Mutating a nanobody against the protease Prp

The target was the ribosomal processing cysteine protease Prp from Thermoactinomycetaceae, possibly one domain of it. The site in question was largely helical, with adjoining loop residues. All structures and binding effects described here were computed, not measured.

Target sequence: MIQVTITRDSQGRLERVVMDGHADFGEYGRDIVCAAVSGVAIGLANATEKLLGVRIHGDADEVSGGHLECQLPKGLAPDVEERVRLLMEAMATSLQSIADEYRSFVKVTENTL

Starting nanobody (VHH): QVQLQESGGGLVQPGGSLRLSCAASGRISGLSFMSWFRQAPGKEREFVATAFGGNGLKFYADSVQGRFTVSRDNAKNTVYLQMNSLKPEDTAVYYCAILQSTEDGEAIFYWGQGTQVTVSS

Backbone model:
Amino acid sequence: MIQVTITRDSQGRLERVVMDGHADFGEYGRDIVCAAVSGVAIGLANATEKLLGVRIHGDADEVSGGHLECQLPKGLAPDVEERVRLLMEAMATSLQSIADEYRSFVKVTENTL
Amino acid sequence: QVQLQESGGGLVQPGGSLRLSCAASGRISGLSFMSWFRQAPGKEREFVATAFGGNGLKFYADSVQGRFTVSRDNAKNTVYLQMNSLKPEDTAVYYCAILQSTEDGEAIFYWGQGTQVTVSS
């Protein structure tokens, strides 16, 4: 089971996306779904850095740990912050779509600060 | 409900190329994995390649990385496997497979009947 935790501020705006993978090497279908989820999250985190010059994820390639954390940085100019939030919303929306399709493999939980 | 039909197998010399096709009938999810597996005589079925959703997210077994290319045409519900630089160890029955969820959220594989690929000098 992959656990996705989405954190929003009091205004409902995206602050953080955390993914924790469950390693189940006996289930090949689970490995493929894991790869798709990781690909979406990592791809959009990398796109945020490439397009906007903003790093939202940690430096660790934690493939063996199955953990990815994306955080809205503090101190961004307002127009840059808005664009970063849009890309994080796209990430959260895409992960929710996969979770809706593959409910036995992916669970999404939302928190408010 | 999903039916799969492979084509394009055959006999080829080492170093040669083949292109497999698999046409699917029935409903195919936009979040499906259209995949290729293979089974050599006396061995377990093994993963070869998959395309998730479209052509942007693809995964390959280490043994075929750089030699095989998977692609899909969602308008035709068809997945392809371009096999280059073929080796005798690639000899197997190649199966088309689709992984997608049922309405219960359980992921199920749908399997084709397979097509023989033989690489022999």

Both chains were numbered sequentially, with no antibody scheme. Each trial mutated the template, meaning the best nanobody so far, and was compared with it. The starting design had no reliably modelled binding position.

Trial 1 combined Ser32Pro in CDR1 with Phe52Val in CDR2, and was computed to be unfavorable. Proline restricts the backbone and valine gives up an aromatic ring, but with neither design reliably docked, no contacts explained the result.

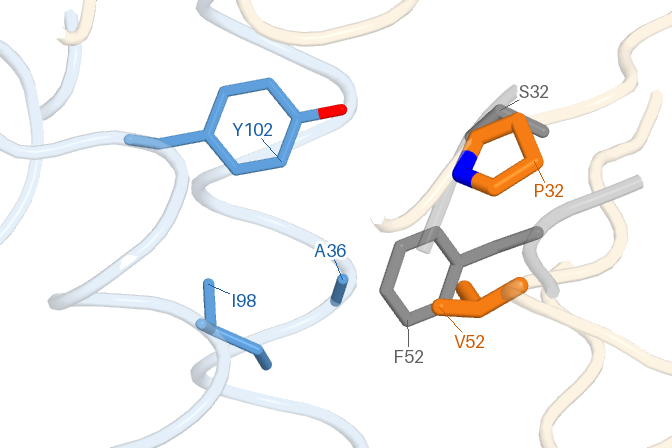
Ser32Pro and Phe52Val with target Ala36, Ile98 and Tyr102, showing old side chains in gray, new ones in orange and target residues in blue. In every panel, a dashed line is a polar contact in that particular model; the text follows the consensus of the predictions, so the two can differ.

Trial 2, Phe52Leu with Phe59Leu, was expected to reduce affinity. Both CDR2 positions stayed hydrophobic but lost their flat rings, and the binding position remained uncertain.

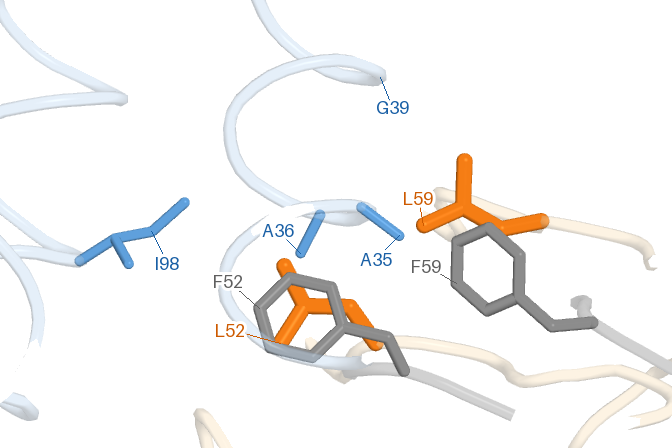
Phe52Leu and Phe59Leu with target Ala35, Ala36, Gly39 and Ile98.

Trial 3 paired Phe33Val in CDR1 with Gln100Ile in CDR3, and was predicted to be harmful. These branched aliphatic side chains produced no dependable complex, and their effects could not be separated.

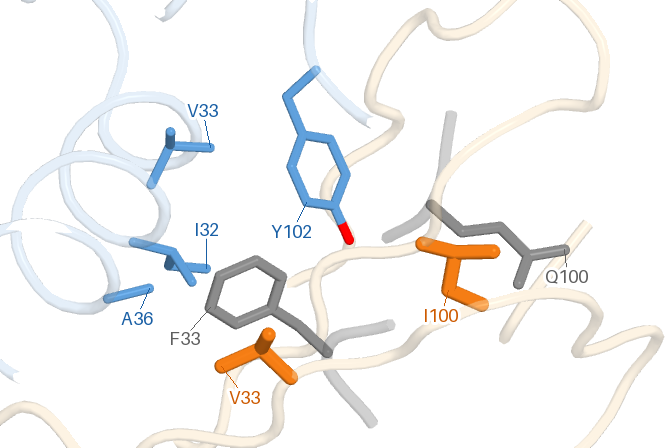
Phe33Val and Gln100Ile with target Ile32, Val33, Ala36 and Tyr102.

Trial 4, Leu31Phe with Phe52Ile, was predicted to destabilize the complex. CDR1 gained a ring and CDR2 lost one, again without trustworthy contacts to interpret.

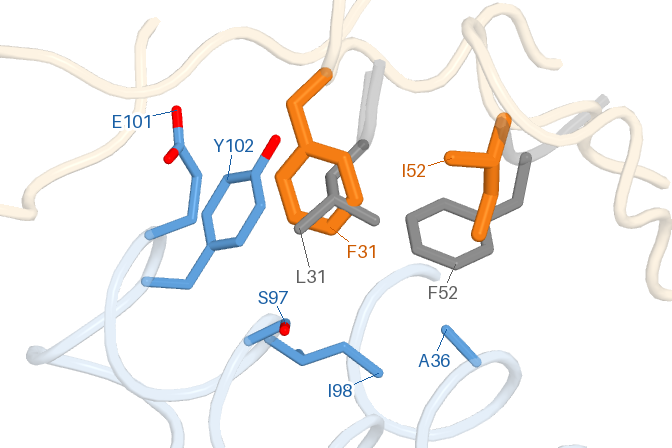
Leu31Phe and Phe52Ile with target Ile98, Glu101 and Tyr102.

Trial 5 introduced Ser32Lys and Gln100Tyr, which together were computed to be unfavorable. A positive charge in CDR1 and an aromatic ring in CDR3 left the nanobody's placement unresolved.

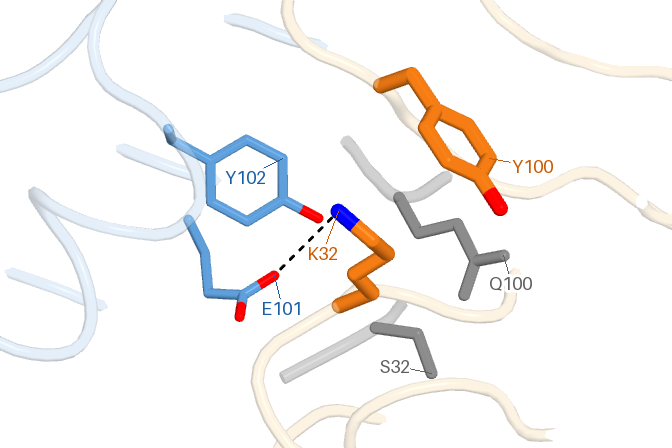
Ser32Lys and Gln100Tyr with target Glu101 and Tyr102.

Trial 6, Ser29Gln with Leu31Phe, was predicted to be harmless, performing about as well as the template. Enlarging these CDR1 side chains did not settle the docking, and they were not kept.

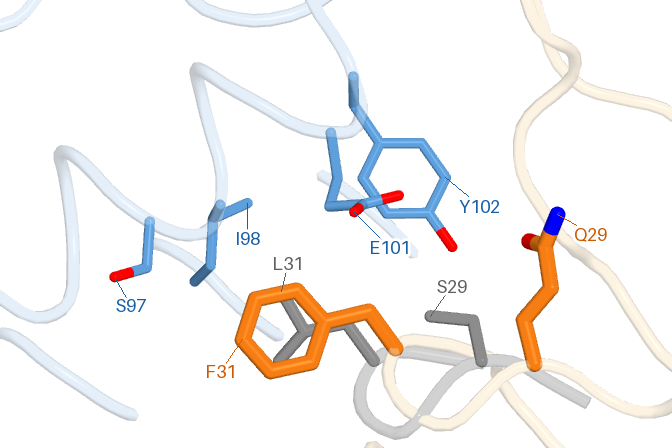
Ser29Gln and Leu31Phe with target Ser97, Ile98, Glu101 and Tyr102.

Trial 7 tested Phe33Trp alone, and was expected to reduce affinity. Tryptophan offers more surface but needs more room, and the model was too uncertain to show whether that mattered.

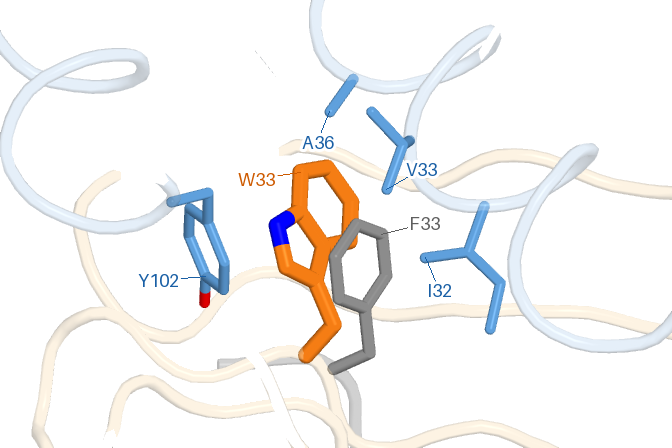
Phe33Trp with target Ile32, Val33, Ala36 and Tyr102.

Trial 8, Phe33Tyr, was predicted to be harmful. It added only a hydroxyl, so this position appeared to prefer plain phenylalanine, although no reliable contacts showed why.

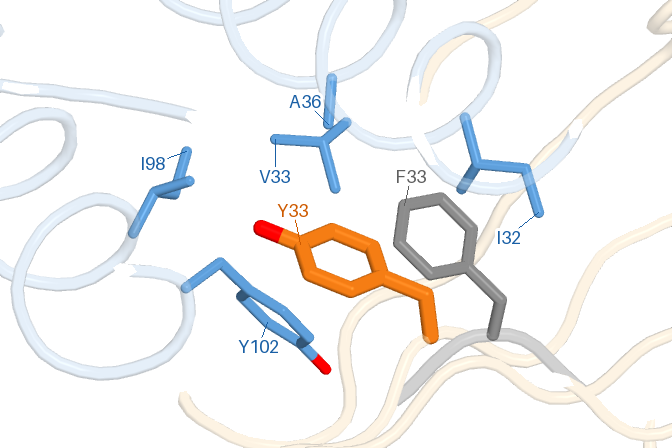
Phe33Tyr with target Ile32, Val33, Ala36 and Tyr102.

Trial 9, Ser101Tyr in CDR3, was computed to be unfavorable. A small polar side chain became a bulky one, and the binding position stayed undefined.

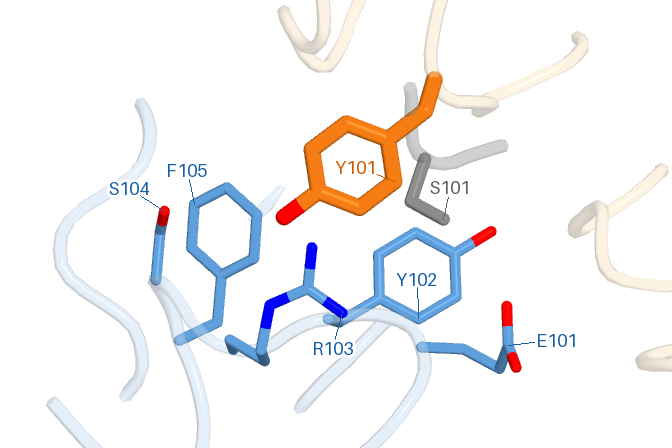
Ser101Tyr with target Glu101, Tyr102, Arg103 and Phe105.

Trial 10 combined Phe52Tyr with Gly105Leu, and the modelled interface improved. The nanobody now docked credibly, with its Tyr52 against target Ile98 and its Leu105, in CDR3, against target Arg103. Tyrosine retained a ring to cover the isoleucine, while leucine supplied a nonpolar side chain that could lie along the arginine's hydrocarbon stem. Neither mutation could be credited alone, and both entered the template.

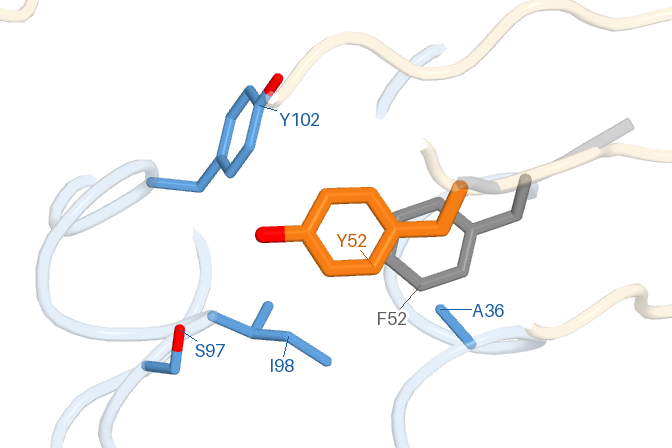
Phe52Tyr with target Ala36, Ser97, Ile98 and Tyr102.

Trial 11, Ser101Phe with Phe109Trp in CDR3, was predicted to destabilize the complex severely. Binder Ser101 had rested on target Glu101 and hydrogen-bonded to its backbone, while binder Phe109 had touched target Tyr28, Gly29 and Ile32. The variant no longer docked reliably, perhaps because of the missing hydroxyl or added bulk at either position.

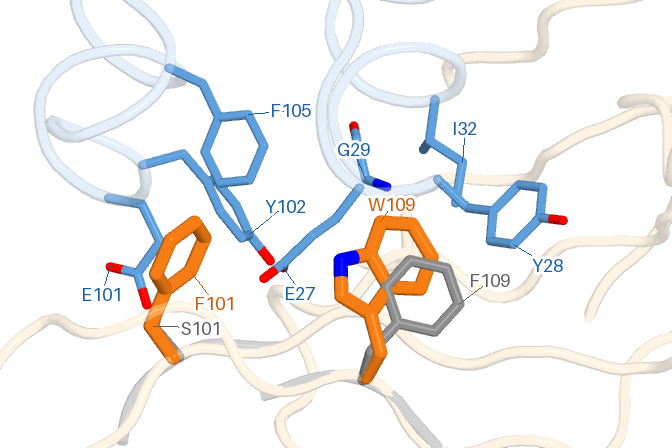
Ser101Phe and Phe109Trp, laid onto the template's pose, with target Tyr28, Gly29, Ile32, Glu101 and Tyr102.

Trial 12, Phe109Leu, was expected to enhance affinity greatly. Leucine kept the contact with target Tyr28 but gave up target Gly29 and Ile32, and binder Leu99 now reached Gly29. A smaller hydrophobic side chain may have let CDR3 settle more closely against the helix. Leu109 joined the template.

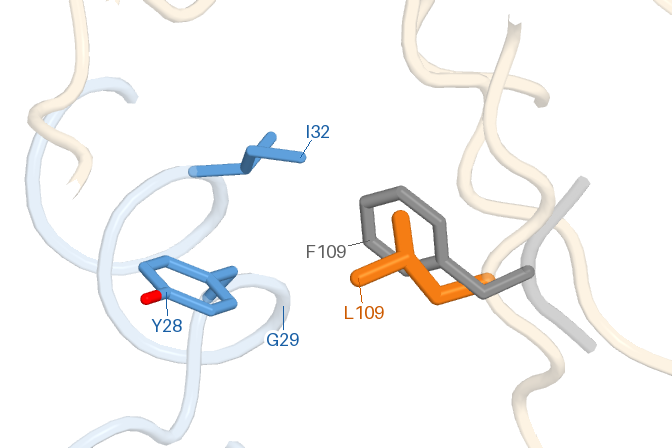
Phe109Leu with target Tyr28, Gly29 and Ile32.

Trial 13, Glu103Ser in CDR3, was predicted to be harmful. Neither side chain touched the target consistently, though binder Leu105 lost a contact with target Glu101. An indirect effect on the loop was possible, but the contacts gave no clear explanation.

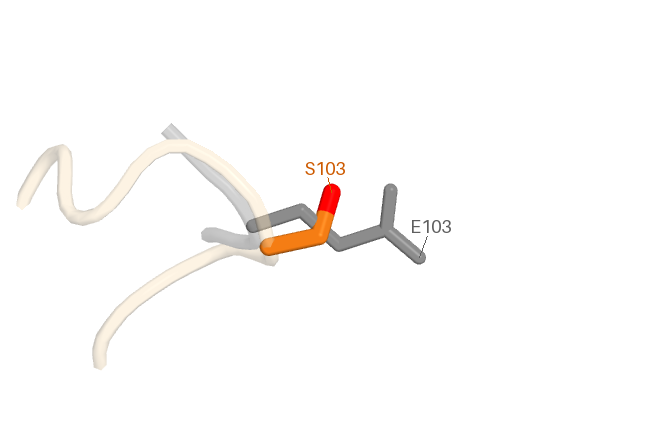
Glu103Ser, with no target residue close enough to be drawn.

Trial 14 made Ser101His, and the modelled interface deteriorated sharply. Histidine kept the packing and backbone hydrogen bond with target Glu101 and also reached target Tyr102. However, binder Leu105 lost both target Glu101 and Arg103, suggesting that the ring was accommodated at the expense of the neighboring loop.

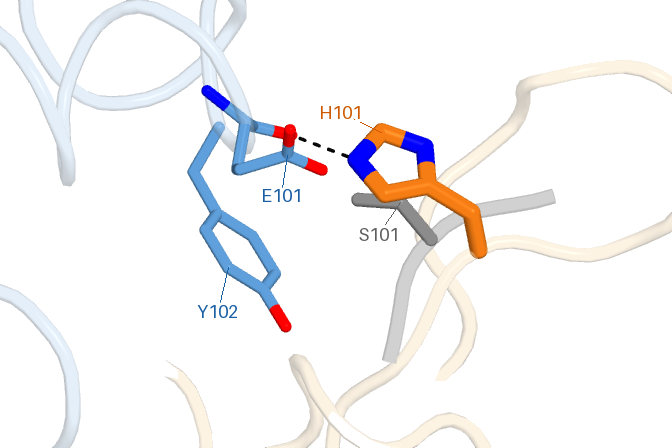
Ser101His with target Glu101 and Tyr102.

Trial 15, Ser101Thr, was computed to be favorable. Threonine still packed against and hydrogen-bonded to target Glu101, and added contact with target Tyr102. Binder Leu105 left Glu101 but, unlike in the histidine variant, held on to target Arg103. Keeping a hydroxyl and adding only a methyl probably suited a space that tolerated rings poorly. Thr101 was carried into the template.

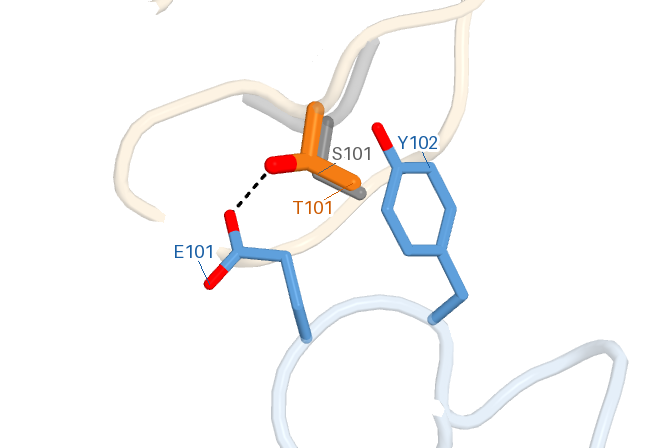
Ser101Thr with target Glu101 and Tyr102.

Trial 16, Leu109Asp, was expected to reduce affinity substantially. Aspartate still touched target Tyr28, but binder Ser35, Arg45 and Phe47 lost their contacts with target Ile32, Tyr28 and Ala35, respectively. Partly burying a charge in this hydrophobic patch may have shifted the nanobody.

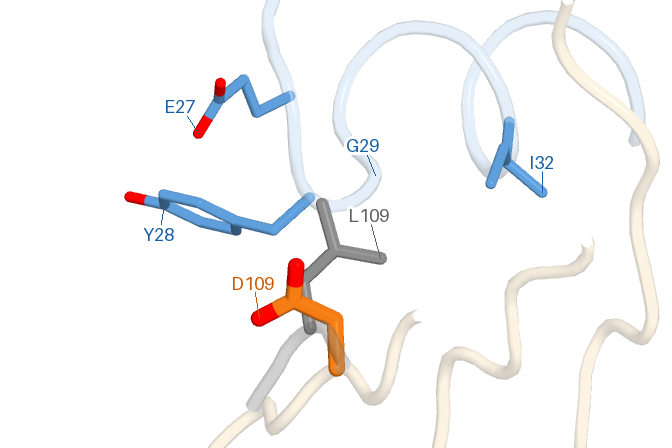
Leu109Asp with target Glu27, Tyr28, Gly29 and Ile32.

Trial 17 paired Phe33Trp with Ser35Arg in CDR1, and was predicted to be very harmful. Binder Phe33 had lain against target Ile32, Ala36 and Tyr102, and binder Ser35 against Ile32. Dependable docking disappeared, plausibly through crowding or a buried charge. Tryptophan had already been unfavorable in the starting design, so arginine's share was unknown.

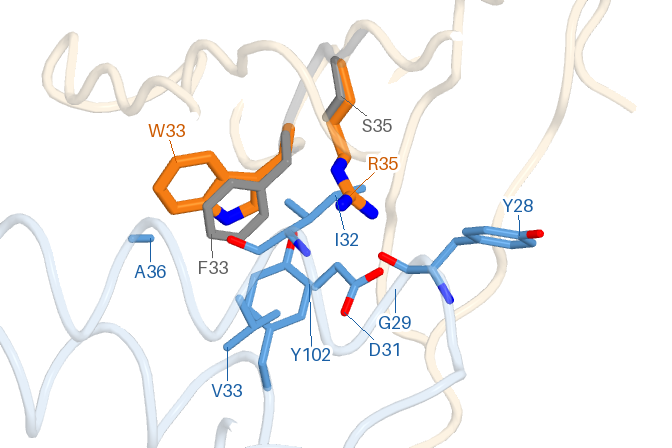
Phe33Trp and Ser35Arg, laid onto the template's pose, with target Ile32, Val33, Ala36 and Tyr102.

Trial 18, Thr50Trp with Asn55Thr in CDR2, was computed to be strongly unfavorable. Binder Thr50 had packed against target Ile32, whereas binder Asn55 had only grazed target Val40. The variant had no credible binding position. Crowding by tryptophan seemed the likelier cause, but the mutations were not tested apart.

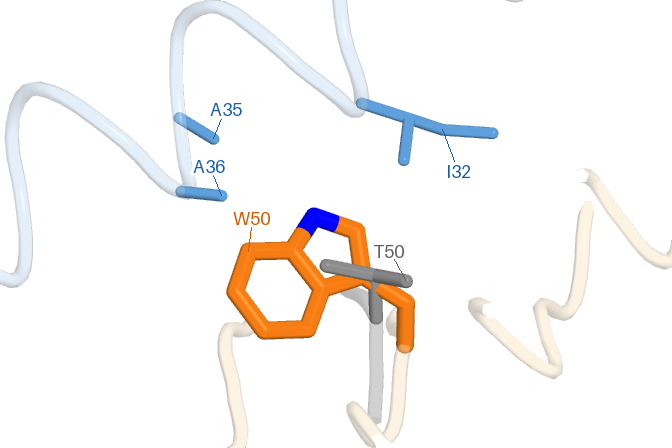
Thr50Trp with target Ile32, Ala35 and Ala36.

The best design was the template from trial 15, carrying Phe52Tyr, Ser101Thr, Gly105Leu and Phe109Leu. It was predicted to bind far better than the start, with a confidently modelled interface.

Final nanobody: QVQLQESGGGLVQPGGSLRLSCAASGRISGLSFMSWFRQAPGKEREFVATAYGGNGLKFYADSVQGRFTVSRDNAKNTVYLQMNSLKPEDTAVYYCAILQTTEDLEAILYWGQGTQVTVSS

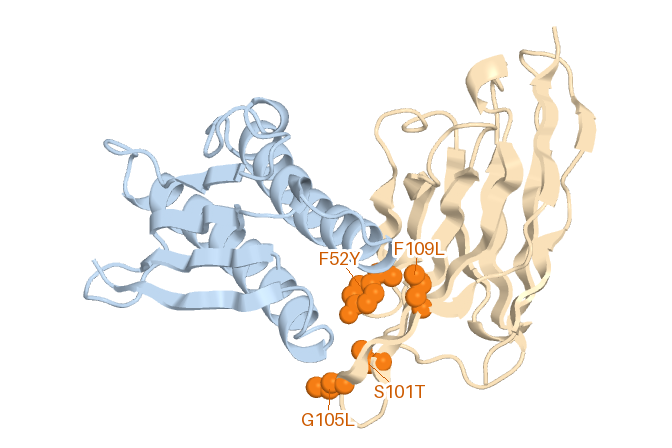
The final complex, with the target in pale blue, the binder in pale orange and side chains differing from the start as orange spheres.

Overall, the predictions favored close, mostly hydrophobic coverage of the target's helices. Target Ile32 was central, surrounded by binder Phe33, Ser35, Phe37, Phe47, Thr50 and Leu99. Target Tyr28 met binder Leu109 and framework residues Phe37, Arg45 and Trp111. Binder Phe59 covered target Ala35, Ala36, Gly39 and Val40, whose small or nonpolar side chains suit a flat ring. Target Tyr102 packed against binder Phe33, Leu99 and Thr101 and hydrogen-bonded to the backbones of binder Leu31 and Leu99.

On the binder, the models preferred phenylalanine at 33, a medium-sized hydrophobic residue at 109, and a small hydroxyl-bearing residue, threonine especially, at 101 facing target Glu101. Tyr52 against target Ile98 and Leu105 against target Arg103 were favored as a pair, and binder Glu103 was preferred to serine despite lacking steady contact. The predictions argued against rings at binder position 101, a negative charge at 109 and, from paired mutations only, bulky side chains at 35 and 50 beside target Ile32.